# Minibinder variants against an Acer saccharum RNase H type-1 domain-containing protein

Target sequence: MEDEQASEFQWKLHVDGSSNTHGSGAGIVITTPEGDAVECAMRFDFKATNNQAEYEALLAGLRVCIALGADELEIYSDSQVVVNQVLDEYQAREEHTIAYLDIAKRLLRKFKMYKIR

Starting minibinder: MPKIRRLILSVKIRPAKWDEEGEKQLEEMIDKLERKIKQSDDEEQNELMRELIAAMRKALASARRQ

Here is the predicted structure of the unmutated complex.
Amino acid sequence: MEDEQASEFQWKLHVDGSSNTHGSGAGIVITTPEGDAVECAMRFDFKATNNQAEYEALLAGLRVCIALGADELEIYSDSQVVVNQVLDEYQAREEHTIAYLDIAKRLLRKFKMYKIR
Amino acid sequence: MPKIRRLILSVKIRPAKWDEEGEKQLEEMIDKLERKIKQSDDEEQNELMRELIAAMRKALASARRQ
């Protein structure tokens, strides 16, 4: 039967931030309700930690989603720390992380609904 | 926050339909983004929208060469 609830979110955002010996950057894939894919690759001009790169990827992805007019968004991040901090399940204590989280929450308020995992 | 510059290396658009309707929908998205830029003073977001428009136009040009 159809009693299992599937995600009803029309927009999907997948983010992947990375830092390696060649630099730090982000990969972003957005899927629209029409099935279009927007793929972005970005490089940062600063040396980022993996946590910083993951937050930068999330922020960039959210900004692209806002530009595209997304309203109900499902967000996929491989960073459990970022996910849990956005969900207020882990407290951010480092000054840079608190700043990233504040920005992320401001951007998230622009959507009618969101879910992050 | 320190000054941070992000260098967009690529934006690639893959429409669900590479037919006449899909091209029309992509052109409508370009128009929507152009209107958003005219209505906004957010220069960081506007620069992002210009990058998306450029990628969409590049995708349209590539489709026509095939």

All structures and mutation effects described here were computed, and none was measured experimentally.

## 1. L7→Q/I13→K/L48→K

On the binder's strand, L7 made a backbone hydrogen bond with target R43 and I13 rested on target V38. L48, in its second helix, lay against target R63 and V64. The bottom line was far poorer predicted binding, and the starting design remained the parent sequence. No reliable complex emerged, possibly because charged lysines suited the valine surfaces poorly.

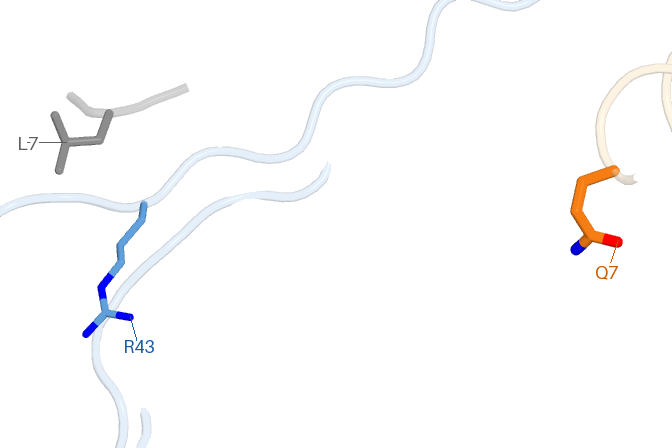
Binder L7→Q near target R43, with the variant overlaid on the earlier pose (old side chain gray, new orange, target residues blue). In every panel, a dashed line is a polar contact in that particular model; some don't hold up in repeat predictions, and the text doesn't count them.

## 2. I4→F/L9→V/K32→E

Binder I4 contacted target F46, L9 paired with the target A41 backbone and touched M42 and R43, and K32 grazed target L68 and G69. The variant was expected to roughly equal the parent sequence in binding and was not kept. V9 preserved the leucine's contacts, consistent with valine's preference for strands, while F4 only brushed the target and E32 made no lasting contact.

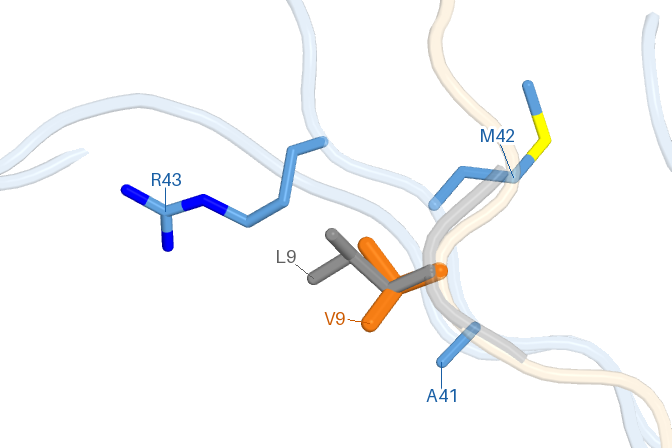
Binder L9→V with target A41, M42 and R43.

## 3. A16→R/M29→R

Binder A16, in a loop, touched target G35 and hydrogen-bonded through its backbone to D36. M29, in the first helix, rested on target L68. Predicted binding improved, and this variant became the parent sequence. R16 kept the alanine's contacts, while R29 skimmed target W11, T32, E34 and L68. Positive charge near the acidic target E34 and D36 may have helped, though neither mutation was tested alone.

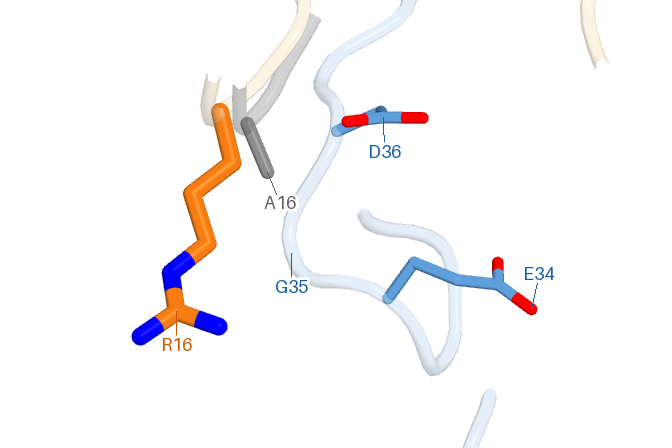
Binder A16→R with target E34, G35 and D36.

## 4. R29→M/L33→A

Binder R29 lightly touched the patch around target E34, and L33 sat against target A67. The model expected greatly diminished binding, so both mutations were dropped. M29 settled on target T32 and L68, but A33 hardly reached A67. Binder K36 and Q45 lost their hydrogen bonds to the target helix backbone, despite a new salt bridge from binder E44 to target R63. Shortening L33 plausibly unseated the helices, and reverting R29 may have added to the cost.

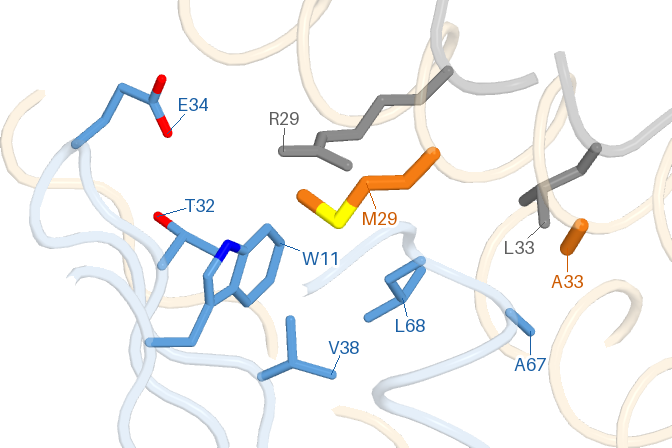
Binder R29→M/L33→A with target W11, T32, E34, V38, A67 and L68.

## 5. L7→N/V11→G

Binder L7 paired with the backbone of target R43, and V11 covered target C40. The variant was predicted to reduce affinity and was set aside. N7 and G11 made only glancing contacts, and binder R6 slipped off target F44. Glycine has no side chain to cover C40 and favors strands poorly, which probably loosened the pairing.

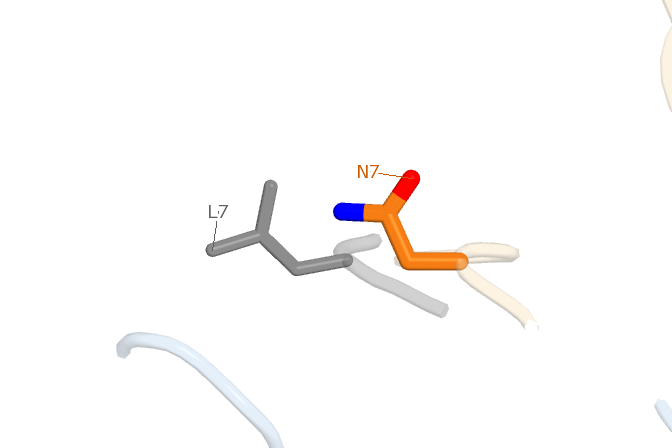
Binder L7→N, with the old binder overlaid on the new pose and no target residue near enough to draw.

## 6. R5→G/E44→R

Binder R5 lay against target D45 and shared a backbone hydrogen bond with it, while binder E44 grazed target R63. The pair was best read as neutral for predicted binding and was not retained. G5 barely reached D45, R44 had no stable partner, and binder L7 lost its bond to target R43. The pairing at this end of the strand appeared dispensable.

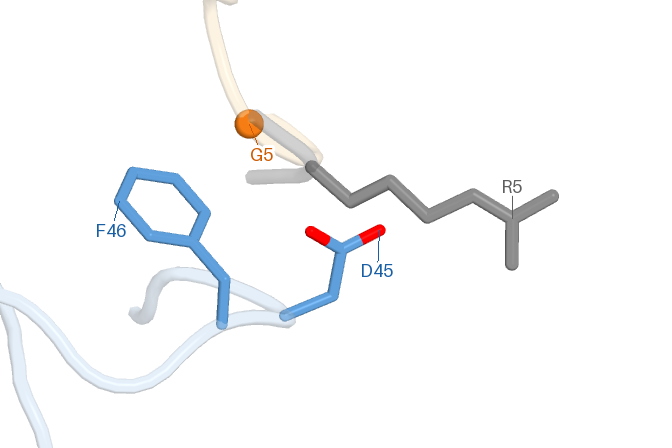
Binder R5→G with target D45 and F46.

## 7. S10→T/Q25→R

Binder S10 made a backbone hydrogen bond with target A41, and Q25, in the first helix, brushed target E34. The net result was improved predicted binding, making this the new parent sequence. T10 kept the bond, while R25 lay along E34 and formed a salt bridge with target D36. That charge pairing was a likely contributor, although threonine's strand preference could also have helped.

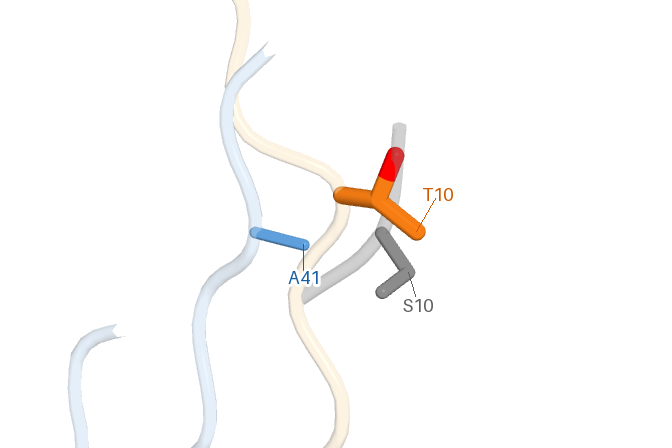
Binder S10→T with target A41.

## 8. R25→S/M49→F

Binder R25 engaged target E34 and D36, and M49, in the second helix, touched target A67. The variant was expected to fall far short of the parent sequence in binding and was discarded. S25 made no persistent contact. F49 still met A67, but binder L33 lost it, and binder K36 and Q45 lost hydrogen bonds to target I66 and R63. The missing salt bridge, crowding by the ring, or both could have been responsible.

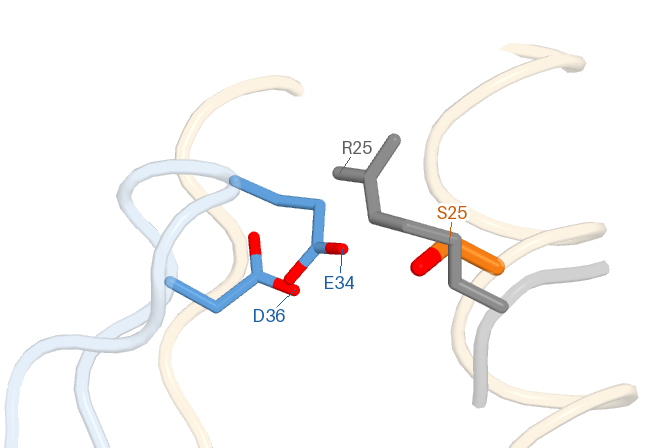
Binder R25→S with target E34 and D36.

## 9. R5→P/R29→H

In the parent sequence, R5 rested on target F46 and R29 now formed a salt bridge with target E34. Modelled binding was essentially unchanged, and the parent sequence stayed. P5 skimmed target D45 and F46, and H29 skimmed target W11 and L68. The E34 salt bridge thus seemed unnecessary, perhaps because binder R25 still served the acidic patch.

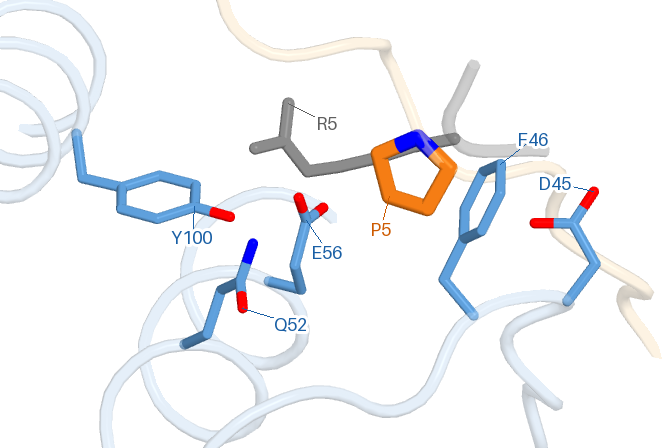
Binder R5→P with target D45, F46, Q52, E56 and Y100.

## 10. R5→P/T10→D

Binder R5 contacted target F46, and T10 paired with target A41. The model expected about the same binding, so neither mutation was adopted. P5 sat on F46 and D10 kept the A41 hydrogen bond. That bond used backbone atoms, which may explain why even a charged side chain was tolerated.

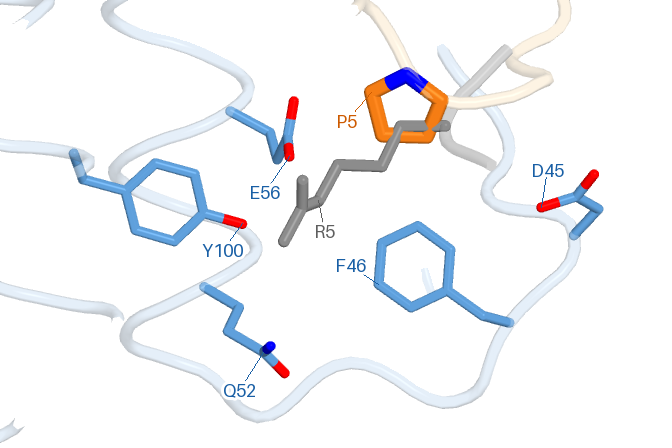
Binder R5→P among target D45, F46, Q52, E56 and Y100.

## 11. R25→F/M49→L

Binder R25 touched target E34 and bridged to D36, while M49 lay on target A67. The change was computed to be strongly affinity-reducing and was rejected. The complex could not be modelled with confidence. Phenylalanine could not replace the salt bridge, and branched leucine may have fitted less well than flexible methionine. As in variant 8, the two positions could not be separated.

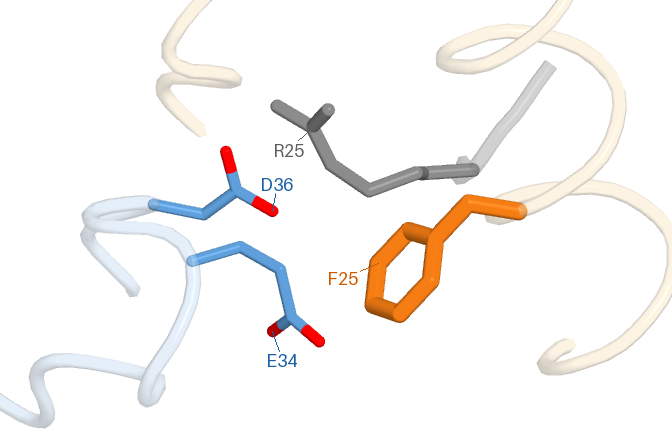
Binder R25→F with target E34 and D36.

## 12. R29→F/Q45→Y/L48→K

Binder R29 paired with target E34, Q45 hydrogen-bonded to the target R63 backbone, and L48 covered R63 and V64. This amounted to a major downgrade in predicted binding and was not carried forward. F29 nestled against target W11, T32 and L68, but Y45 only grazed target A67, K48 lost stable contact, and binder K36 lost its hydrogen bonds. A lysine facing target R63 and V64 probably brought both repulsion and poor packing, echoing variant 1.

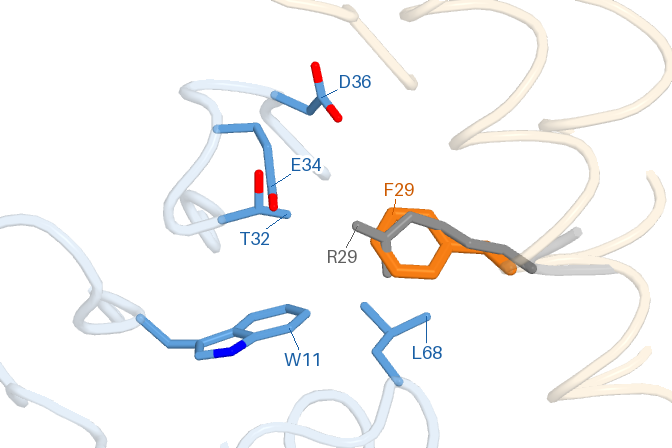
Binder R29→F with target W11, T32, E34, D36 and L68.

## 13. R6→H/I13→V

Binder R6 brushed target R43, and I13 rested on target V38. Overall, predicted binding was unaffected, and the parent sequence stood. H6 lay against target M42 and F44 and hydrogen-bonded to E56, though these contacts brought no evident gain. V13 still covered V38, suggesting that a smaller branched hydrophobe sufficed.

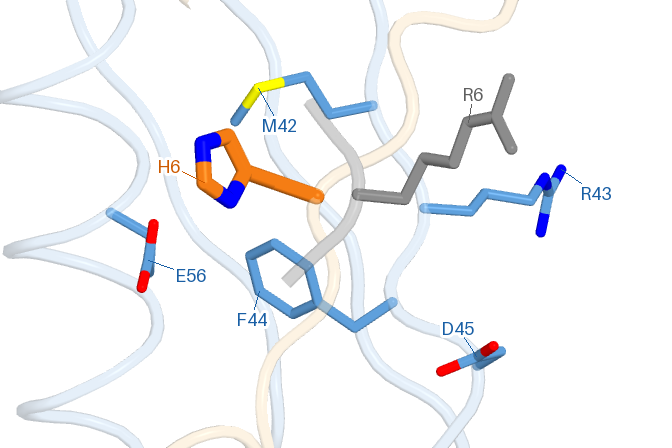
Binder R6→H with target M42, R43, F44, D45 and E56.

## 14. I4→V/E44→D

Binder I4 had no consistent target contact by this point, and E44 grazed target R63. The variant was expected to bind about as well as the parent sequence, which was retained. V4 lightly touched target E56 and D44 had no lasting partner, so both positions looked peripheral.

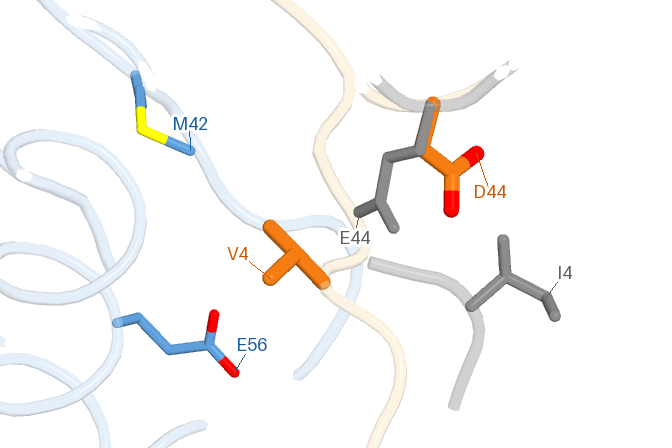
Binder I4→V/E44→D with target M42 and E56, with the old binder overlaid on the new pose.

## 15. R5→Y/R29→H

Binder R5 sat on target F46, and R29 bridged to target E34. Predicted binding stayed about level, and the mutations were left out. Y5 skimmed target M42, and H29 again brushed target W11 and L68. As in variant 9, neither arginine appeared essential.

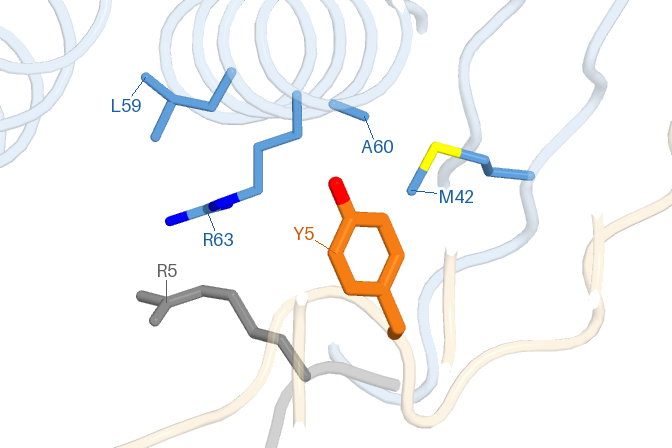
Binder R5→Y with target M42, L59, A60 and R63, with the old binder overlaid on the new pose.

## 16. R6→H/L7→A/E51→L

Binder R6 barely reached target R43, while L7 and E51 had no stable target contacts. The model expected improved binding, and the variant became the parent sequence. H6 formed a backbone hydrogen bond with target D45 and lay against D45 and F46, and A7 touched target F44. L51 stayed off the interface. Since H6 had brought no gain in variant 13, the smaller A7 may have let the strand reseat, although L51 could have helped by stabilizing its helix.

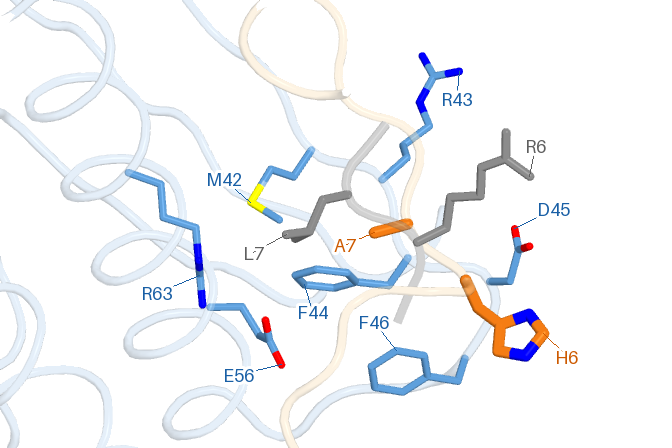
Binder R6→H/L7→A with target M42, R43, F44, D45, F46, E56 and R63.

## 17. H6→Y/V11→R

Binder H6 engaged target D45 and F46, and V11 covered target C40. The variant was predicted to reduce affinity sharply and was dropped. Y6 moved onto target M42 and F44, and R11 only brushed target E39. The strand pairing shifted, with binder A7 replacing I8 opposite target R43. As in variant 5, uncovering C40 was a plausible cause, though the tyrosine may have shared the blame.

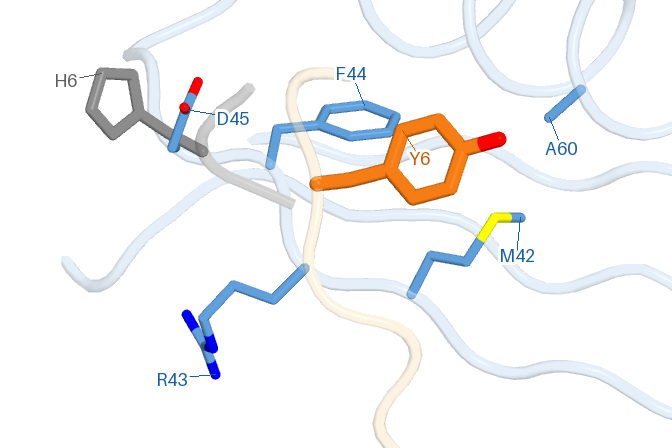
Binder H6→Y with target M42, R43, F44, D45 and A60, with the old binder overlaid on the new pose.

## 18. K38→A/L48→I

Binder K38 made no persistent target contact, and L48 lay on target R63 and V64. The pair counted as neutral for predicted binding and was not adopted. A38 remained off the interface, and I48 kept both contacts. Unlike lysine, isoleucine presumably preserved the nonpolar fit.

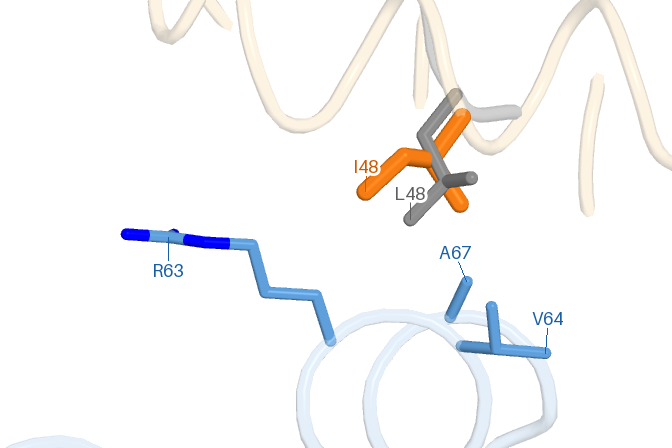
Binder L48→I with target R63, V64 and A67.

## 19. I4→V/L52→K

Binder I4 had no regular target partner, while L52, in the second helix, rested on target V64. The bottom line was much poorer predicted binding, so the parent sequence was kept. No dependable pose was found. Because I4→V had been tolerated in variant 14, the likely cause was K52 placing a charge against a hydrophobic surface.

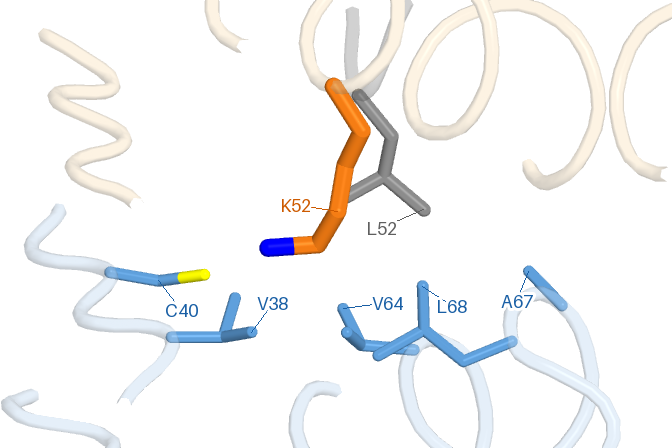
Binder L52→K with target V38, C40, V64, A67 and L68.

## Final design and target preferences

The best design was variant 16, which carried R6→H/L7→A/S10→T/A16→R/Q25→R/M29→R/E51→L. It had a confidently modelled interface and was predicted to bind far better than the starting design.

Final sequence: MPKIRHAILTVKIRPRKWDEEGEKRLEERIDKLERKIKQSDDEEQNELMRLLIAAMRKALASARRQ

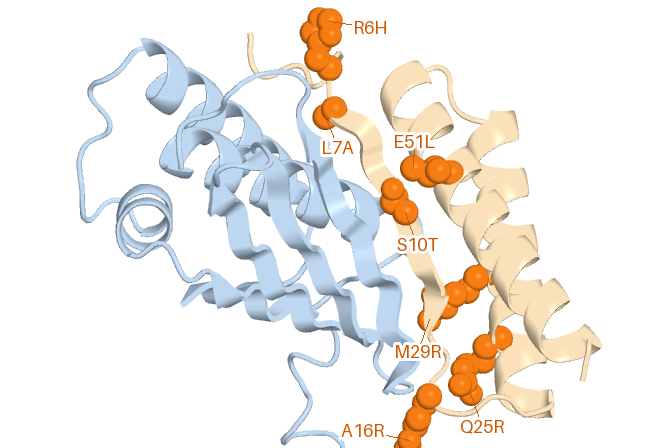
The final complex, with the target pale blue, the binder pale orange and side chains that differ from the start as orange spheres.

The predictions favored a binder strand paired along target A37 to D45, with small branched hydrophobes at binder 11 and 13 covering target C40 and V38. H6 and A7 suited the start of that strand in combination, while binder 4, 5, 10 and 44 tolerated varied side chains.

Against the target helix, the favored arrangement was nonpolar L33, L48 (or isoleucine), M49 and L52 over target V64 and A67, with binder K36 and Q45 hydrogen-bonding to the helix backbone. Near the acidic target E34 and D36, the predictions favored arginines at binder 16, 25 and 29, although histidine also served at 29.

Changes to avoid, mostly inferred from combined mutations, were lysine at binder 13, 48 or 52, glycine or arginine at 11, a shortened side chain at 33, and replacing R25 and M49 together.